The surface this binder covers is a long, mostly helical strip of greasy side chains bordered by charged ones. It belongs to the target, an RsbT co-antagonist protein RsbRD N-terminal domain-containing protein from Desulfonauticus. The binder, an 83-residue minibinder, lays two helices along it. All structures and binding changes here are predictions, not measurements.

Target: MKFYSLLKEKKKSILNEWFDDLLSSYPEESAQFFRSNPNQFTNPVGNTFRLNLEKIFDELLCEKCSEKLPEYVDGIVRIRSLQSFAPSMALIFVFSLKKVVWQNLRSEIKKYNLYEEYYTFVNKLDELIGLAFDLYMQCREQIWSQKANYMNSRVHKLLERAGLIKEVGEL

Starting binder: MISEKARKKLKSRVHITRLSLISQYLNFSRGIKEAKKRVKERFPEDDEEGKEIIEELEELKEIFFGEFRDLIEDIQDLEKKLN

Predicted starting complex, target first:
């Protein structure tokens, strides 16, 4: 299919621009750090973003996405959830791919009349948003649940201090 | 631009998530209210230990509410953007 051949041809440019757009949600100092070092041990966040963006892009090139797509999306969304991004900001990278693809391919889309293929690709990308939200919220709900359990444990200790519940042996 | 089908599906997911979080907060808040009632019944009004325990219970509620509010506002903001 001509459209997907163009995506493969432009893959390196698209991924670099997509990565830069993802990093634009960070302060400049952090963005420079994530961009600058390919060493996995010194820059695990930047390298995780690069790897998972590439894996997601490759999945979108396939007619049918594999069962591994949620893992790749989770690799980005989990980090952004732990960094306390609001959900709209944590997920915006999915929308930016539409822009990046259009900017890289719009001349070819016009020349070869590939608008239907582009809209089909955009619709495929739209389905990713629901998955990304679910994975984002699974992480936020786990953190929330841990905080709730901690707070309930502190309430329990205050009731023990008040003599309102029986102390349980610590083992 | 997100498709109408994807938007409606995401909007439903966001709504259900918001209700679940509200329910969890209300359960915690109810537990604090019950705990404060039991402490007040056990200690005289002027008792310093009873006062300290009630103050700590209220501090826990305030901390948890602050975290709940921040998360709920983030979810509500996303829900508004989907309209």
């Amino acid at each position: 299919m001509k459209f997907y051949s163009l995506l493969k041809e432009k893959k390196k440019s698209i991924l670099n621009e997509w990565f830069d757009d993802l990093l634009s949600s960070y302060p400049e100092e952090s963005a420079q750090f994530f961009r600058s070092n390919p060493n996995q041990f010194t820059n695990p966040v930047g390298n995780t973003f690069r790897l998972n963006l590439e894996k997601i892009f490759d999945e979108l090139l396939c007619e049918k996405c594999s069962e591994k797509l949620p893992e790749y999306v989770d690799g980005i969304v989990r980090i952004r959830s732990l960094q306390s991004f609001a959900p709209s900001m944590a997920l915006i990278f999915v929308f930016s791919l539409k822009k990046v693809v259009w900017q890289n391919l719009r001349s070819e889309i016009k020349k070869y009349n590939l608008y239907e293929e582009y809209y089909t690709f955009v619709n495929k990308l739209d389905e990713l948003i629901g998955l990304a939200f679910d994975l984002y919220m699974q992480c936020r709900e786990q953190i929330w649940s841990q905080k709730a359990n901690y707070m309930n444990s502190r309430v329990h200790k205050l009731l023990e201090r008040a003599g309102l519940i029986k102390e349980v042996g610590e083992l | 631009m997100i498709s109408e089908k994807a938007r409606k599906k995401l909007k439903s997911r966001v709504h259900i998530t918001r209700l679940s979080l509200i329910s969890q907060y209300l359960n915690f808040s109810r537990g604090i209210k019950e705990a404060k009632k039991r402490v007040k019944e056990r200690f005289p009004e002027d008792d310093e230990e009873g006062k300290e325990i009630i103050e700590e219970l209220e501090e826990l509620k305030e901390i948890f509410f602050g975290e709940f509010r921040d998360l709920i506002e983030d979810i509500q903001d996303l829900e508004k953007k989907l309209n």

Residues numbered up to 83 below are the binder's, and higher numbers are the target's. Each design is compared with the working design, the best so far.

If the budget covers only designs that improve binding, does I2F + V39Q qualify? Ile2, in the opening loop, rests on the target's Phe95 and Asp126, while Val39, in the first helix, only grazes Leu159, Ala162 and Leu164.

It doesn't; predicted binding falls sharply. Phe2 keeps the same partners, but near Gln39, Arg38 loses its packing on Leu164 and Arg42 its hydrogen bond to Ala162. A polar side chain may unsettle this greasy corner.

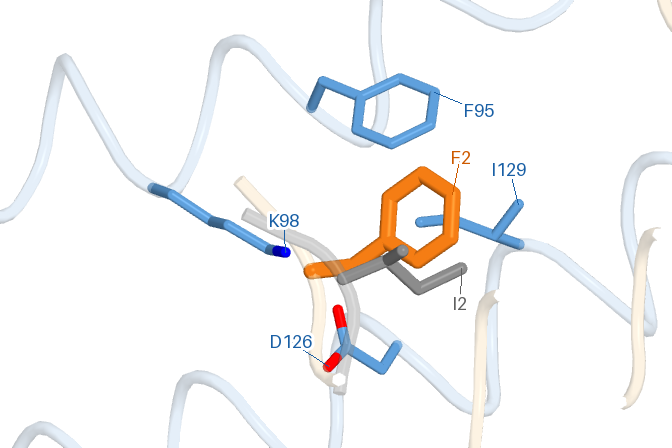
I2F beside Phe95 and Asp126, with the old side chain gray, the new one orange and target residues blue. The close-ups each come from a single predicted structure, whose polar contacts are dashed; the text counts only contacts that most of the models share.

Does E49L + E56Q gain or lose affinity? Both glutamates, in the second helix, form salt bridges with Arg161, and Glu56 also touches Leu158.

Neither; predicted affinity is about the same, and the working design stays. Both bridges vanish while Gln56 keeps Leu158. They seem dispensable, perhaps because Glu52 also pairs with Arg161.

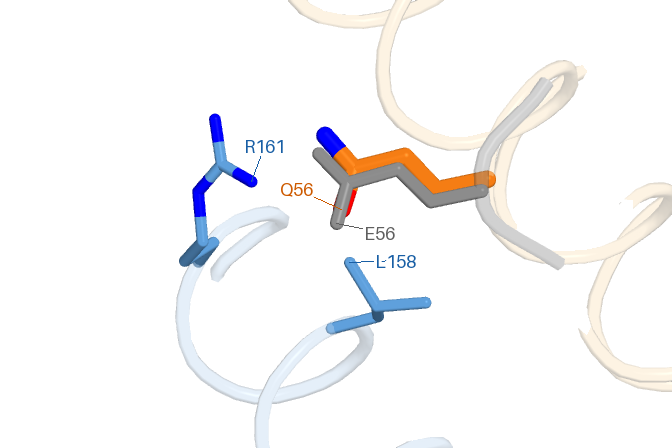
E56Q beside Leu158 and Arg161.

Is M1I + I2H + R13Y + F64W a good or bad idea? Met1's backbone hydrogen-bonds to Lys98, next to Ile2 on Phe95. Arg13 touches Gly130 and Phe133 and forms a salt bridge with Asp134. Phe64 lies against Trp144, Ala148 and Met151.

A bad idea, with modelled binding dropping. Trp64 adds Lys147, but Ile1 and His2 largely let go, and Tyr13 offers Asp134 only a hydrogen bond. The loosened loop and lost charge pair are plausible costs.

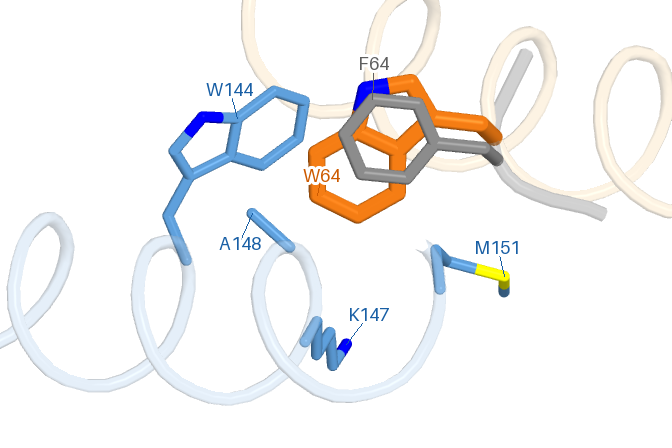
F64W among Trp144, Lys147, Ala148 and Met151.

Does R13V + R38A + E56V + L60M improve or worsen binding? Arg13 pairs with Asp134, Arg38 hydrogen-bonds to Leu164's backbone, Glu56 pairs with Arg161, and Leu60 touches Met151, Arg154 and Val155.

It worsens predicted binding greatly. Met60 keeps its partners, but the other three lose their polar links, although Lys9 picks up Asp134. Since losing Glu56's bridge was tolerated earlier, the arginines are likelier suspects.

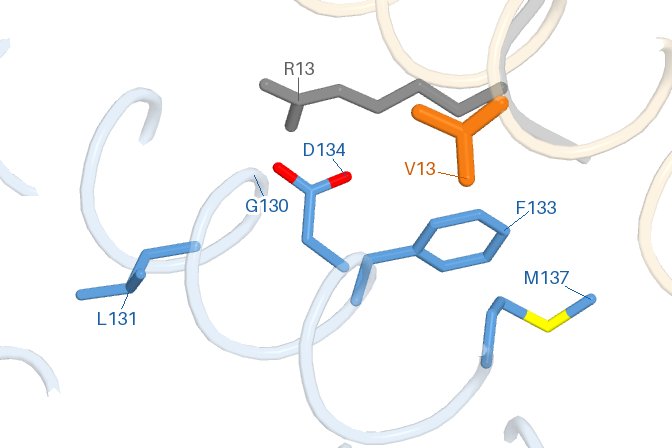
R13V near Gly130, Phe133, Asp134 and Met137.

Does L57D + F64H + E67R + L71E earn a place in the budget? Along the second helix, Leu57 touches Val155 and Leu158, Phe64 and Leu71 meet Trp144, and Glu67 pairs with Lys147.

It doesn't; the prediction is far worse, with no reliable bound arrangement to inspect. Putting polar groups on greasy surfaces and a positive charge opposite Lys147 probably spoils the fit.

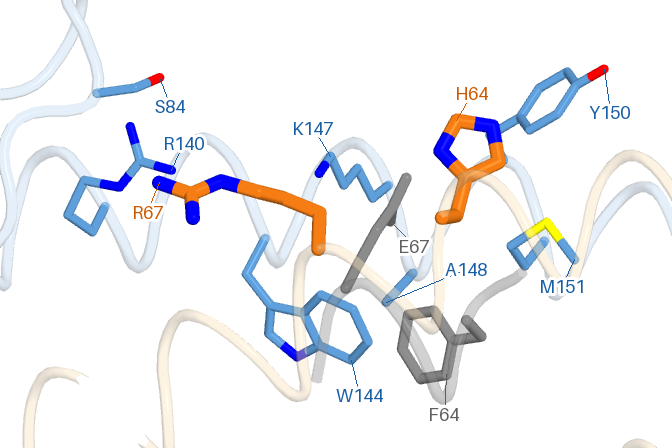
F64H and E67R with Trp144, Lys147, Ala148 and Met151.

Would A35V + F43L + E49I gain affinity or lose it? Ala35 touches Leu159, Phe43 in the connecting loop touches Ala162, and Glu49 pairs with Arg161.

It loses affinity in the model. Val35 now meets Val168 and Leu171, Leu43 meets Leu164, and Ile49 lies on Arg161 and Ala162. The target's tail seems to settle differently, while the first helix gives up contacts with Asp134, Trp144 and Met151.

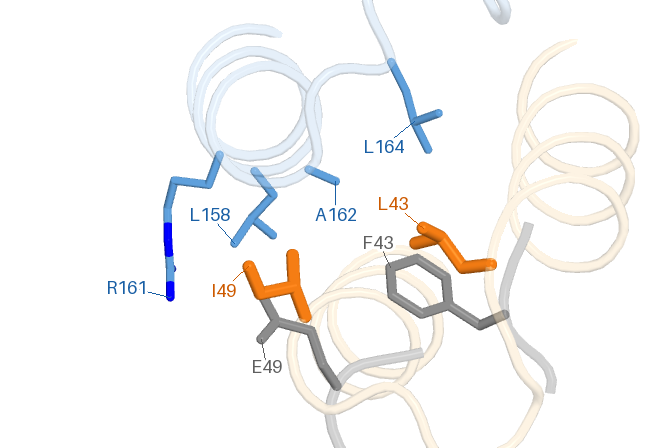
E49I and F43L near Arg161, Ala162 and Leu164, with the old binder laid onto the new pose.

How about Q24E + E49K, good idea or bad? Gln24, midway along the first helix, hydrogen-bonds to Trp144, and Glu49 pairs with Arg161.

Neither, really. Predicted binding holds steady, and the changes are set aside. Glu24 rests against Trp144 and Lys49 hydrogen-bonds to Arg161's backbone. Even a reversed charge is tolerated, suggesting that position 49 matters little.

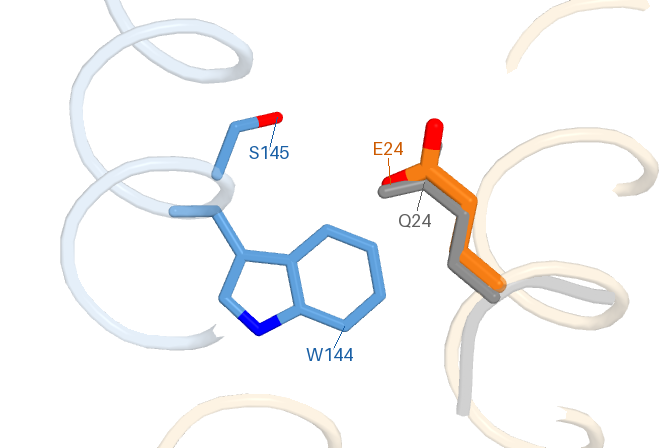
Q24E beside Trp144 and Ser145.

Is binding improved or worsened by L21A + Q24V + F43Y + F68I? Leu21, Gln24 and Phe68 surround Trp144, and Phe43 touches Ala162.

Worsened, the model predicts. All four keep their partners, but Val24 cannot make glutamine's hydrogen bond. Smaller side chains probably cover the broad tryptophan ring less well.

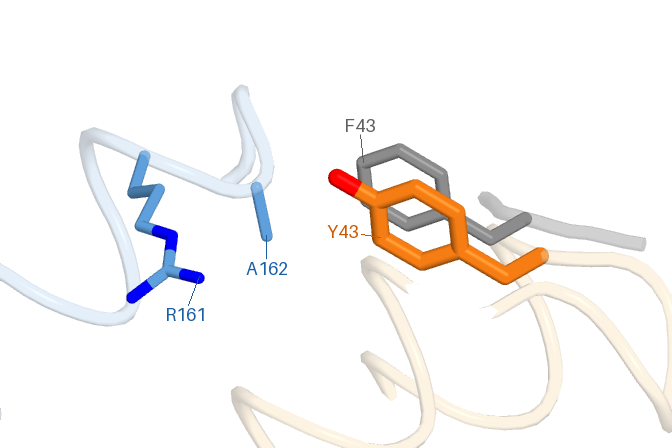
F43Y beside Arg161 and Ala162.

Is I2L + L78E + K81R worth funding? Ile2 touches Phe95 and Asp126. Near the second helix's end, Leu78 sits on Pro87, Ser88 and Phe133, and Lys81 hydrogen-bonds to Ser88.

It isn't; computed binding goes down. Arg81 keeps its bond, but Leu2 retains only Phe95 and Ser3 loses its bond to Asp126. Glu78 reaches Ser88's backbone, which may not repay placing a charge against Pro87 and Phe133.

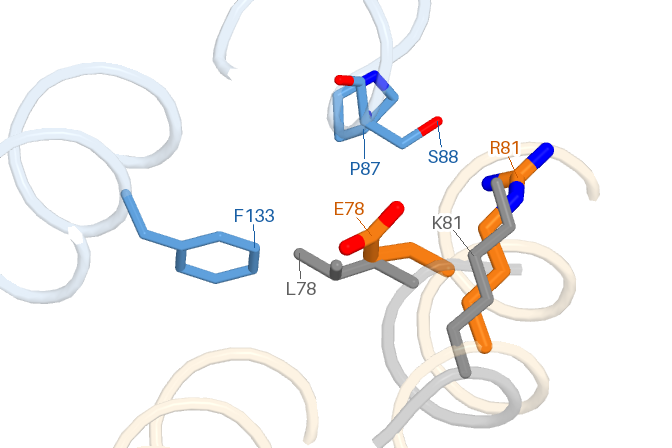
L78E and K81R beside Pro87, Ser88 and Phe133.

Is affinity gained or lost with R38M + L71F? Arg38 both touches and hydrogen-bonds to Leu164, while Leu71 touches Trp144.

Neither; modelled affinity is roughly conserved, so nothing carries forward. Met38 keeps the packing without the bond, and Phe71 adds Arg140 and Glu141. Either both changes are mild or they offset each other.

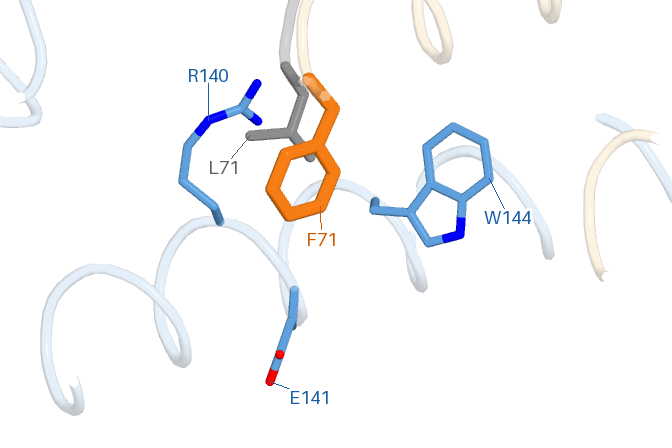
L71F beside Arg140, Glu141 and Trp144.

Good idea or bad: R13Y + F28M + E56Q + L78M? Arg13 and Glu56 hold their salt bridges, Phe28 lies on Met151 and Asn152, and Leu78 sits on Pro87, Ser88 and Phe133.

Bad, as predicted binding drops. Both bridges go, Met28 trades Asn152 for Ala148, and Met78 loses Ser88. Every design replacing Arg13 has fared worse, which hints that its charge matters, though it is never changed alone.

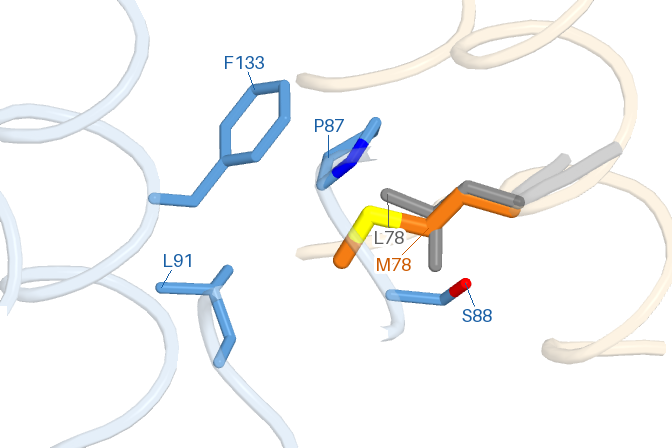
L78M near Pro87, Ser88, Leu91 and Phe133.

Does L57M + D74Q + L78F help or hurt binding? Leu57 touches Val155 and Leu158, Asp74 lies against Ala86 and Pro87, and Leu78 meets Pro87, Ser88 and Phe133.

It helps in the prediction, and this becomes the working design. Met57 shifts to Leu158 and Leu159, Gln74 hydrogen-bonds to Arg140, and Phe78 reaches Leu91 as well as leucine's partners. The ring plausibly fills this hydrophobic pocket better than leucine, glutamate or methionine, but the three changes share the credit.

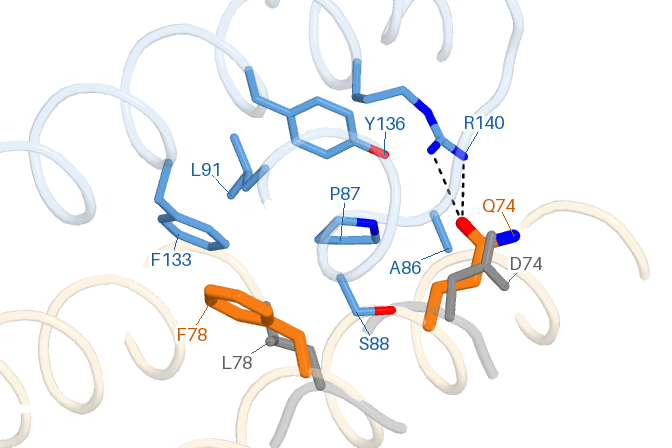
L78F and D74Q among Ala86, Pro87, Leu91, Phe133 and Arg140.

On the same tight budget, does S3N + T17A qualify? Ser3's backbone hydrogen-bonds to Asp126, and Thr17, in the first helix, touches Met137.

It qualifies; predicted binding goes up, and both changes join the working design. Asn3 keeps the backbone bond and adds side-chain bonds to Asn123 and Asp126, which may steady the loop. Ala17 touches Phe133 as well as Met137, perhaps because its small size lets the helix sit closer.

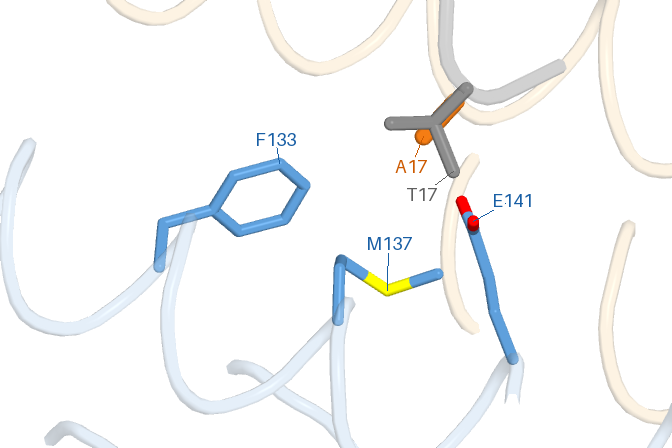
T17A near Phe133, Met137 and Glu141.

Does affinity rise or fall with I2T + M57L + I63E + F64A? Ile2 rests on Phe95 and Asp126, Met57 on Leu158 and Leu159, Ile63 on Met151, and Phe64 on Trp144 and Ala148.

Predicted affinity falls steeply. Leu57 returns to Val155 and Leu158, and Glu63 puts a charge against Met151. Thr2 makes no lasting contact, the loop loses its bonds to Lys98 and Asp126, and Ala64 reaches only Met151. Removing two hydrophobic anchors is the likely cause.

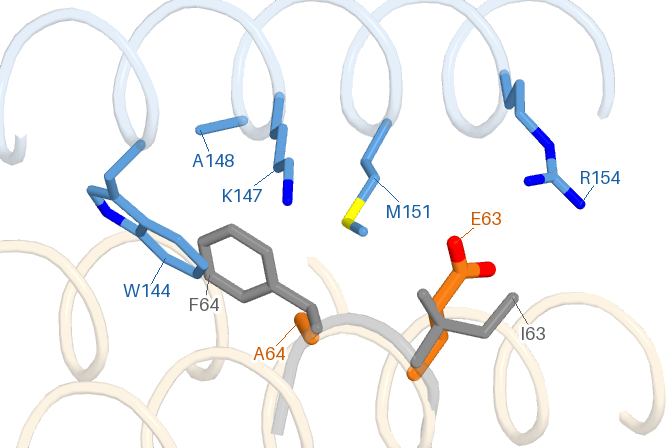
F64A and I63E near Trp144, Ala148 and Met151.

And I2L + L10V + Q24E + R42K, good idea or bad? Ile2 touches Phe95 and Asp126, Leu10 touches Phe133, and Gln24 now rests on Trp144. Arg42 hydrogen-bonds to Ala162's backbone and touches Leu164.

A good idea; predicted affinity rises, and all four changes are kept. Val10 and Lys42 preserve their contacts, Leu2 adds Ile129, and Glu24 adds Ala148 and a hydrogen bond to Ser145. Arg13 also gains a salt bridge with Glu141. I2L and Q24E appeared earlier in designs that brought no gain, so their value may depend on the surrounding changes.

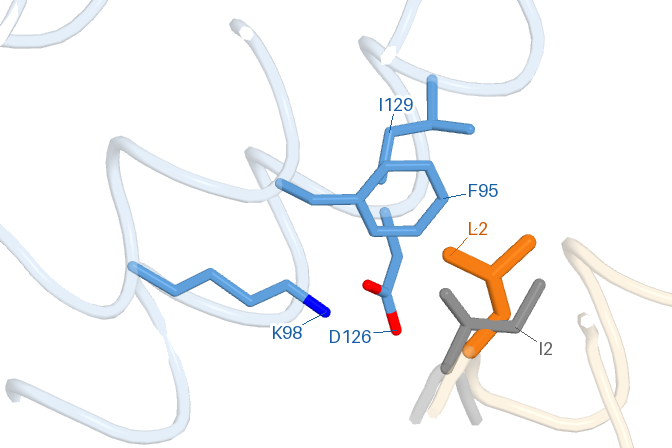
I2L beside Phe95, Asp126 and Ile129.

This is the best design overall, with a confidently modelled interface and predicted binding far better than the start. It carries I2L + S3N + L10V + T17A + Q24E + R42K + L57M + D74Q + L78F.

Final binder: MLNEKARKKVKSRVHIARLSLISEYLNFSRGIKEAKKRVKEKFPEDDEEGKEIIEEMEELKEIFFGEFRDLIEQIQDFEKKLN

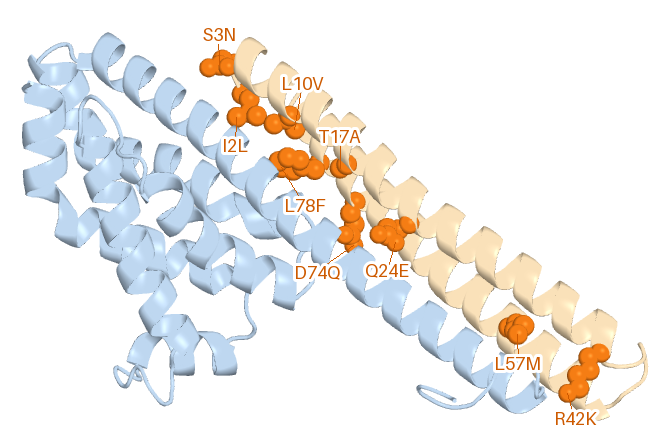
The final complex, target pale blue and binder pale orange, with side chains that differ from the start as orange spheres.

The predictions favor hydrophobic cover along the whole strip, though every lesson comes from grouped changes. On the binder, that means leucine or isoleucine at position 2 against the target's Phe95, phenylalanine at 78 between Pro87, Leu91 and Phe133, and methionine or leucine at 57 against Leu158. Trp144 appears to want bulky greasy neighbours at 21, 64, 68 and 71, while small Ala17 suits Met137.

Among polar contacts, they favor Arg13 facing Asp134 and Glu141, Asn3 reaching Asn123 and Asp126, Glu24 beside Ser145, and arginine or lysine at 42 bonding to Ala162's backbone. The salt bridges from positions 49 and 56 to Arg161 look optional. The models disfavor shrinking the side chains around Trp144, making position 2 polar, and putting charges at 57, 71 or 78, even when a new hydrogen bond comes with the change.